The binder covered a mixed surface on a non-specific serine/threonine protein kinase from Caudoviricetes: a helical stretch rich in acidic side chains, a hydrophobic patch on another helix, and a neighbouring pair of strands with the loop between them. The starting design was an 87-residue minibinder. All structures and binding outcomes described here were computed, and none was measured.

Target sequence: MRKLIGKGTFTKAYQISETEVEIVSICPAKECYALFSQGNTFAPVIEKIDYREDGFSVYNMPLYPKVTAPKKQLNAKAYAIYSELRKISCQYNMSYNSFVEAVEALNLSEDDKEQIIDIASDVANAIDCDDMGFEISPRNITTDDNGNLIMLDCFFSRKLLRSTRK

Starting binder sequence: MTAIARMHIERSPLRRGGYKLLVVIEVMPPNGNKWHLVEAHRTDVDAADDDDPAMRRALRDAIALAEELAAEYRAKGYEVEPIEIKQ

Computed backbone of the complex, before any changes:
């Protein structure tokens, strides 16, 4: 049974089994994750399974849990990373280069910085370096069975977001 | 209308040196108006700059992969555009 479990301006998410979600979206960040970011420490597992003539794409993804209490649901290392990223979450004029500078200043390992910046690089290439924004909060993260941090929807197009709010 | 595939090779610098080199494949459905990303193949290259012999080798290998993929897409019935190497 296909059950709608999430709806945004450009995305619908359907639970199609106990463990799987189908996503229908025109959002370029999902394509980026499916094609460029697989294997990255902080990226969700997501596979592009179809494309449509109307510009929408169809993806498969595991059913990830909602995060309502990051301190309790993330493991200690993941929560520390989340907490560091929260420090830069509200910077609205953040381009890719500004994001890189901000991440470099955080108290994160070099490996974690590299993984985070690698995702941002992929998104900036797909969207535009000057148009990328970043926000991290419980609504746009998830976790896995080990309590690791997964950034589901933390990067976005600032122009697209502004157009939908007007 | 025939589905169209296009392929390009990109490189961009990595945080701690070197480059990521991508072979990217996009398709346009027969009546579509948008390119869809369908494949991306990444190689990290330990090169100081674009003139490094390691970069030249990696680019030759990427071109060979793109030609092989172009042949595969033609066999599937796609019209394939010439391979583009991005600057």
């Amino acid at each position: 049974m296909r059950k709608l479990i999430g709806k945004g301006t450009f995305t619908k998410a359907y639970q199609i089994s106990e463990t799987e979600v189908e996503i229908v979206s025109i959002c370029p960040a999902k394509e980026c994750y499916a094609l460029f970011s697989q294997g990255n420490t902080f990226a969700p597992v997501i596979e592009k399974i179809d494309y449509r003539e109307d510009g929408f794409s169809v993806y498969n993804m595991p059913l990830y849990p909602k995060v309502t209490a990051p301190k309790k649901q993330l493991n200690a290392k993941a929560y520390a990373i989340y907490s560091e990223l929260r420090k830069i979450s509200c910077q609205y004029n953040m381009s890719y280069n500004s994001f890189v500078e901000a991440v470099e200043a955080l108290n994160l390992s070099e490996d974690d910085k590299e993984q985070i910046i690698d995702i941002a690089s992929d998104v900036a290439n797909a969207i535009d370096c000057d148009d990328m924004g970043f926000e991290i909060s419980p609504r746009n993260i998830t976790t896995d069975d080990n309590g690791n941090l997964i950034m589901l929807d933390c990067f976005f197009s600032r122009k697209l977001l502004r157009s939908t709010r007007k | 209308m025939t589905a169209i595939a296009r392929m390009h090779i990109e490189r961009s610098p990595l945080r701690r040196g070197g480059y990521k080199l991508l072979v990217v494949i996009e398709v346009m459905p027969p009546n579509g108006n948008k390119w869809h990303l369908v494949e991306a193949h990444r190689t990290d290259v330990d090169a100081a700059d674009d003139d490094d012999p390691a970069m030249r080798r990696a680019l030759r290998d990427a071109i060979a992969l793109a030609e092989e993929l172009a042949a595969e897409y033609r066999a599937k019935g796609y019209e394939v555009e010439p391979i583009e190497i991005k600057q």

In the starting model, the binder's second and third strands lay against target Leu35, Phe36 and Tyr51, while binder Arg15, Arg16, Lys20 and Arg42 formed salt bridges with the acidic stretch. Each variant was made from, and compared with, the best design so far.

## Variant 1

Leu37Ile/Tyr78Val increased predicted affinity and became the best design so far. In the binder's third strand, Leu37 had packed against target Glu31 and Phe36 and made a backbone hydrogen bond to Lys48. Ile37 kept these, reached Leu35 and added a backbone hydrogen bond to Glu31. Binder loop residue 78 gave up its hydrogen bond to target Tyr51. Isoleucine suits strands and may have fitted the patch better, but neither edit was tested alone.

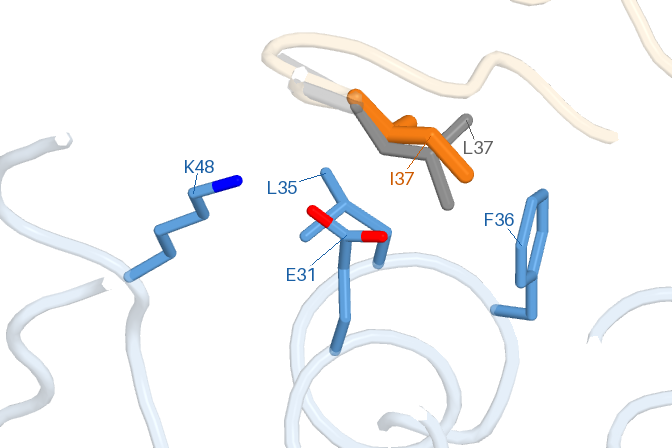
Leu37Ile beside target Glu31, Leu35, Phe36 and Lys48, with the old side chain in gray, the new one in orange and target residues in blue. Throughout, dashed lines are the polar contacts of just the one model drawn; the text goes by what most predictions agree on, which may be fewer bonds.

## Variant 2

Ile37Asp/Ala40Ile was strongly disfavored by the calculation, which found no reliable placement for the binder. Both third-strand positions had rested on target Leu35 and Phe36. Aspartate would bring a negative charge to this hydrophobic patch, close to target Glu31, and isoleucine might crowd the space alanine had occupied. Either could have been responsible.

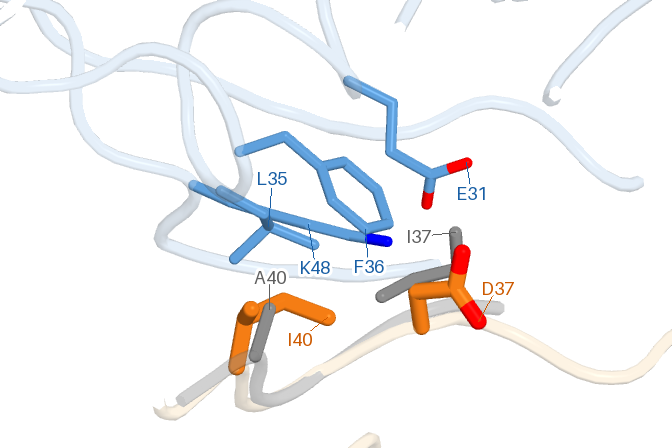
Ile37Asp/Ala40Ile with target Glu31, Leu35, Phe36 and Lys48.

## Variant 3

Arg15Asn/Ala40Met gave a large predicted loss, and the binding mode became uncertain. From a binder loop, Arg15 had formed salt bridges with target Glu104 and Glu110 and packed against Lys113 and Glu114, despite sharing the lysine's charge. Asparagine was probably too short to cover that surface, while methionine again added bulk against Leu35 and Phe36. The effects could not be separated.

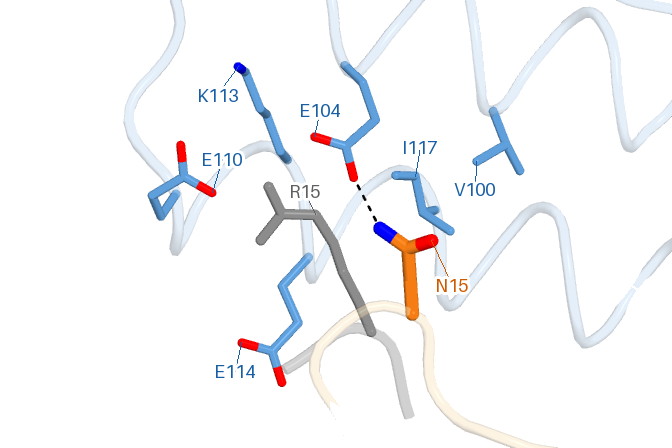
Arg15Asn with target Glu104, Glu110, Lys113, Glu114 and Ile117.

## Variant 4

With Leu14Val/Arg15Met, predicted binding was much weaker, and no dependable complex emerged. Binder Leu14, in the first strand, had only grazed target Asp118, which made position 15 the likelier cause. Methionine retained length but lacked a polar tip able to hydrogen bond with the target's glutamates. An effect of valine on the adjoining loop remained possible.

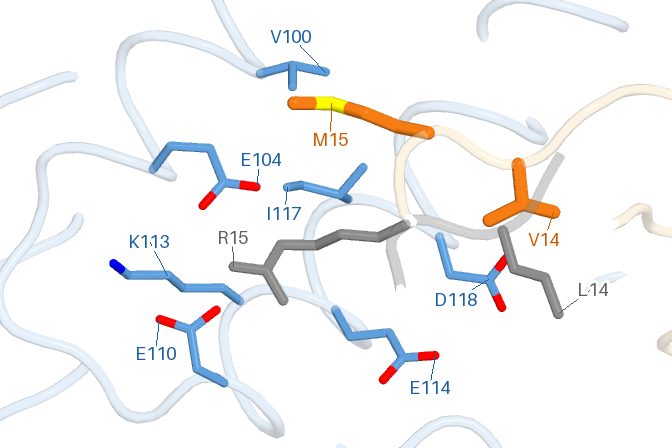
Leu14Val/Arg15Met with target Glu104, Glu110, Lys113, Glu114 and Asp118.

## Variant 5

Glu39Asp was predicted to be harmful. Either side chain at this third-strand position only brushed target Leu35, although binder His36 lost its hydrogen bond to target Lys48. The contacts offered no clear explanation; aspartate's lower preference for strands may have mattered.

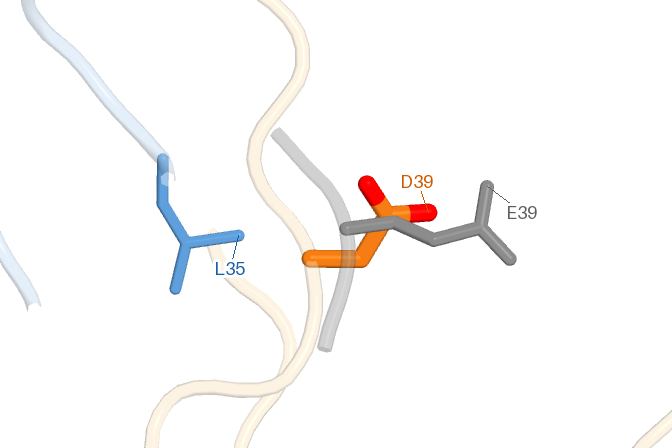
Glu39Asp near target Leu35.

## Variant 6

Predicted affinity decreased with Val24Thr/Arg42Lys. Binder Val24, in the second strand, had packed against target Phe36, whereas the more polar threonine scarcely reached it. In the third strand, Lys42 kept arginine's salt bridge to target Asp118, added one to Asp122 and hydrogen bonded to the Phe36 backbone. Polar contacts shifted elsewhere, and binder Arg15 and Ile37 lost packing against target Lys113 and Glu31, respectively. The new bonds may not have compensated for the looser fit.

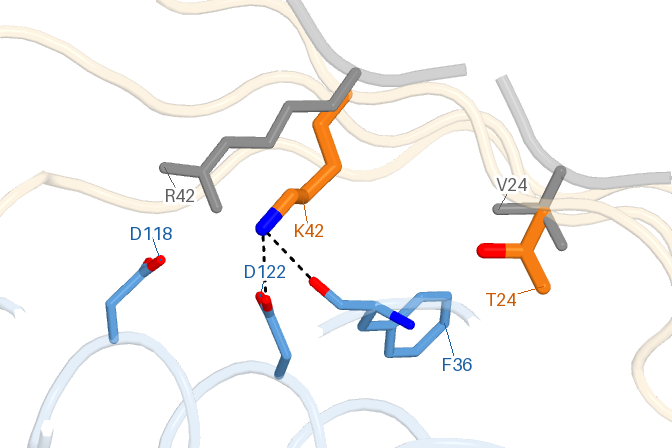
Val24Thr/Arg42Lys with target Phe36, Asp118 and Asp122.

## Variant 7

Lys20Tyr/Arg42Val was predicted to be very harmful, leaving the binder without a convincing position on the target. Second-strand Lys20 had formed salt bridges with target Asp118 and Asp122 and a hydrogen bond with Ser121, and Arg42 had also paired with Asp118. Removing both positive charges plausibly left these aspartates without partners, although the share of each edit was unknown.

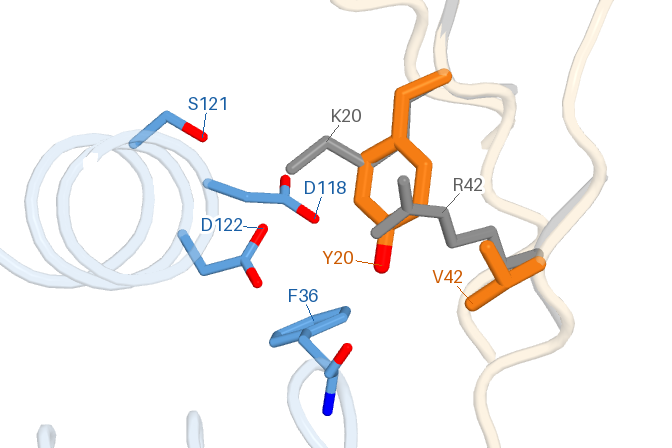
Lys20Tyr/Arg42Val laid onto the earlier design's pose, with target Phe36, Asp118, Ser121 and Asp122.

## Variant 8

Arg42Lys alone was disfavored by the calculation. Lysine again reached target Asp118, Asp122 and the Phe36 backbone. Among other rearrangements, however, binder Arg16 lost its salt bridge to target Asp111, and binder Leu22 came off Phe36. Conserving the charge was therefore insufficient. Arginine's longer reach may have let the rest of the interface sit better.

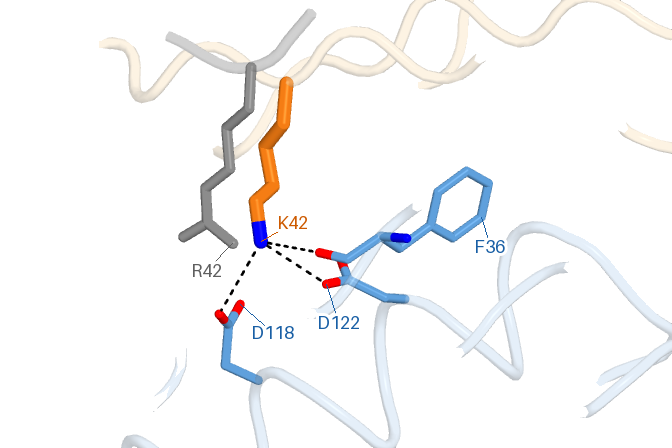
Arg42Lys with target Phe36, Asp118 and Asp122.

## Variant 9

Lys34Glu weakened predicted binding. Binder loop residue Lys34 had lain against target Gly55, but glutamate held no lasting contact and the binder shifted. New contacts arose along its third strand, while binder Arg15 lost its salt bridge to target Glu110. Repulsion from acidic target residues such as Glu31 could have driven the movement.

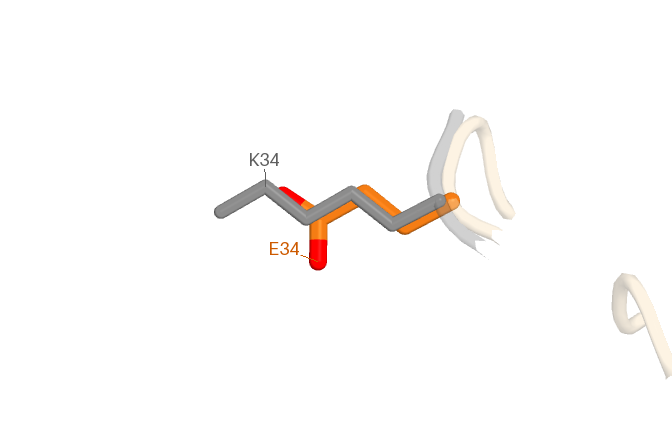
Lys34Glu, with the old binder laid onto the new pose and no target residue close enough to be drawn.

## Variant 10

Glu10Trp produced a predicted gain and was carried forward. Glutamate in the binder's first strand had made no persistent contact, whereas tryptophan packed against target Phe36, Asn125 and Ala126. Binder Ser12 gained a hydrogen bond to target Asn125, and binder Lys20 gained one to the Asp118 backbone. The large ring apparently extended the hydrophobic interface while removing a negative charge near the acidic helix. The bond from binder His36 to target Lys48 disappeared, suggesting that it was dispensable.

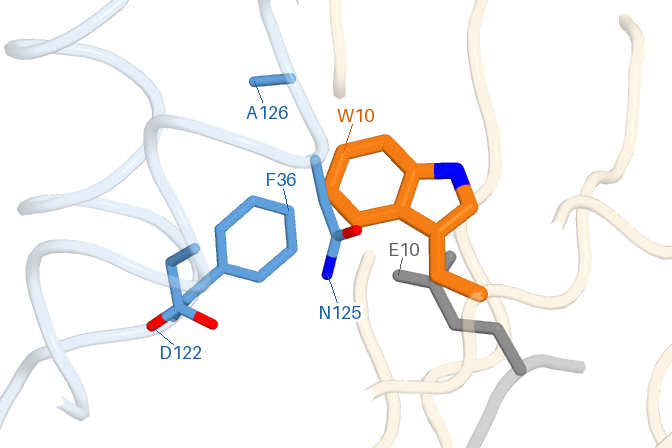
Glu10Trp with target Phe36, Asp122, Asn125 and Ala126.

## Variant 11

Ala40Leu lowered predicted affinity. Leucine touched target Leu35 and Phe36, just as alanine had, but binder Val24 lost its packing against Phe36. The extra bulk probably propped the sheet away from the patch. This was consistent with the earlier variants bearing isoleucine or methionine here.

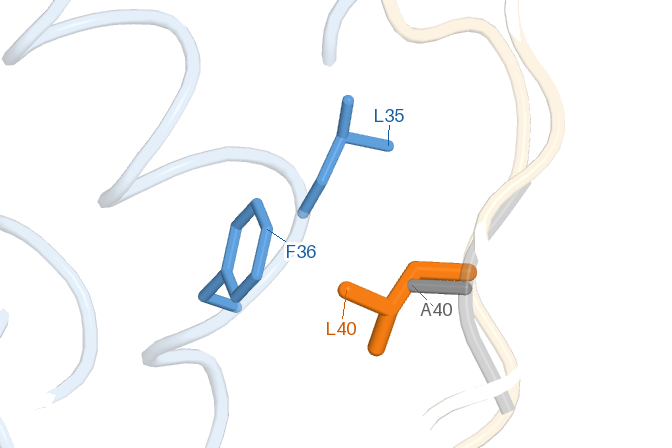
Ala40Leu against target Leu35 and Phe36.

## Variant 12

Arg15Tyr/Lys34Arg strengthened predicted binding, and both edits were kept. Tyr15 gave up arginine's salt bridges but packed across target Glu104, Glu110, Lys113, Glu114 and Ile117, with a hydrogen bond to Glu110. It also removed the like-charge encounter with Lys113. A broad side chain with a polar tip thus seemed suitable, even without a charge.

In the other loop, Arg34 preserved lysine's packing and hydrogen bond at target Gly55, adding a salt bridge to Glu31 and a hydrogen bond to Ser57. Binder Asn33 gained hydrogen bonds to the backbone of target Asp54 and Gly55. Either edit, or both, could have supplied the gain.

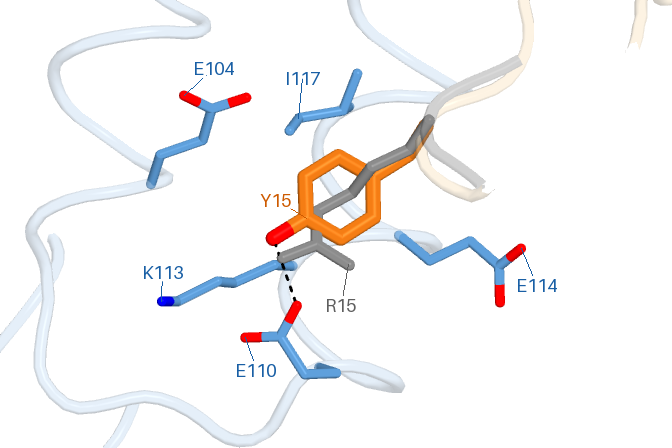
Arg15Tyr with target Glu104, Glu110, Lys113, Glu114 and Ile117.

## Variant 13

His36Lys/Arg42Lys sharply decreased predicted affinity, and the model could not place the binder with confidence. Third-strand His36 had packed against target Tyr51 and Gly55 and hydrogen bonded to Ser57 and the Arg52 backbone. A flexible lysine might not reproduce the ring's fit. Arg42Lys had been disfavored on its own and probably contributed.

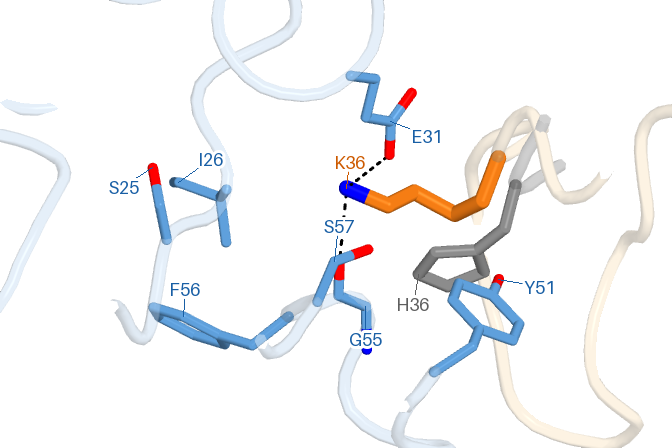
His36Lys with target Glu31, Tyr51, Gly55 and Ser57.

## Variant 14

Asn31Lys/His36Lys also brought a large predicted loss. In the binder loop, Lys31 packed against target Glu53, which asparagine had only skimmed. Lys36 formed a salt bridge with target Glu31 and hydrogen bonds to Ser57 and the Gly55 backbone, but lost histidine's contacts with Tyr51 and Arg52. Binder Arg34 lost its own bridge to Glu31, and binder Asn33 lost its bonds to the target loop. Lys36 may have competed with Arg34, although it was never tested alone.

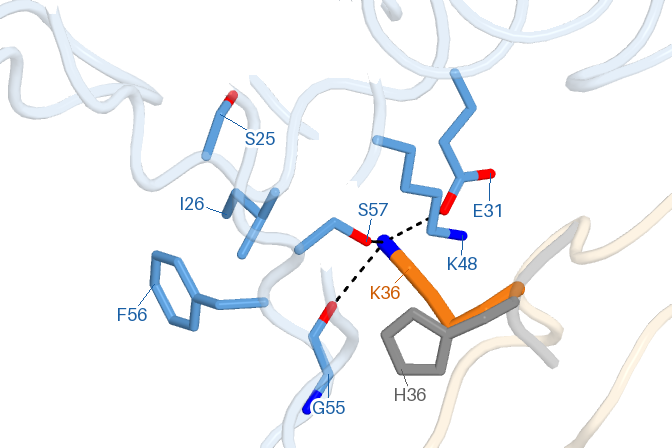
His36Lys with target Glu31, Lys48, Gly55 and Ser57.

## Variant 15

Predicted binding was weaker with Trp10Asn/Arg16Lys. Asn10 retained none of tryptophan's packing against target Phe36, Asn125 and Ala126. In the binder loop, Lys16 kept the salt bridge to target Asp111 but lacked arginine's bridge to Glu114 and its hydrogen bond to the Glu110 backbone. Both losses could have contributed.

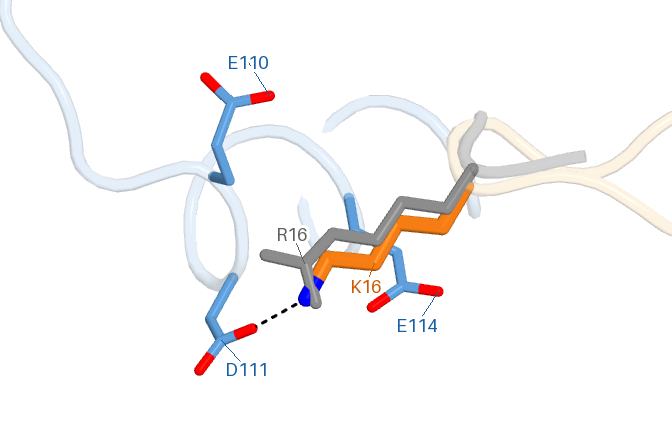
Arg16Lys with target Glu110, Asp111 and Glu114.

## The final design and the target's preferences

Variant 12 was the best overall, carrying Glu10Trp, Arg15Tyr, Lys34Arg, Leu37Ile and Tyr78Val. Its predicted binding was much stronger than that of the starting design, and its interface was modelled with confidence.

Final binder sequence: MTAIARMHIWRSPLYRGGYKLLVVIEVMPPNGNRWHIVEAHRTDVDAADDDDPAMRRALRDAIALAEELAAEYRAKGVEVEPIEIKQ

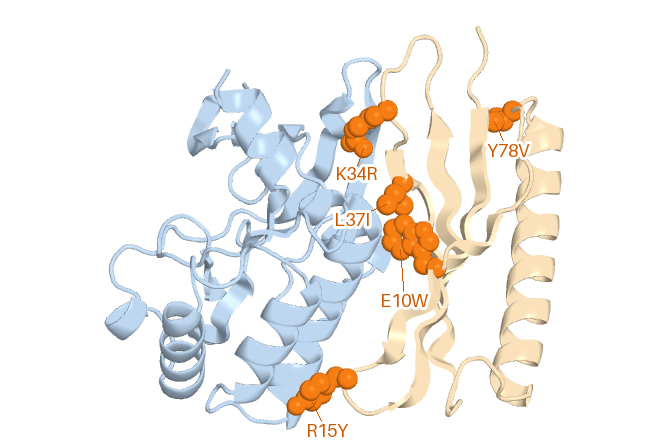
The final complex, with the target in pale blue, the binder in pale orange and side chains that differ from the start as orange spheres.

The predictions favored close hydrophobic packing around target Leu35 and Phe36, supplied by binder Leu22, Val24, Ile37 and a small Ala40, with a large Trp10 extending it to Asn125 and Ala126. Along the acidic stretch, they favored keeping binder Arg16 at target Asp111 and Glu114, Lys20 at Asp118 and Asp122, and Arg42 at Asp118. Tyrosine suited binder position 15, where the target mixed opposite charges with Ile117. At the other end, the preferred arrangement placed the ring of binder His36 against target Tyr51, alongside binder Val27, Pro29 and Val38, with Arg34 reaching target Glu31 and Ser57.

Single edits argued against Asp39, Leu40, Lys42 and Glu34 in the binder. Paired edits suggested, less firmly, avoiding polar residues against the hydrophobic patch, asparagine or methionine at position 15, lysine at position 36, and loss of the positive charges facing Asp118. An added salt bridge was not favored when packing elsewhere was lost with it.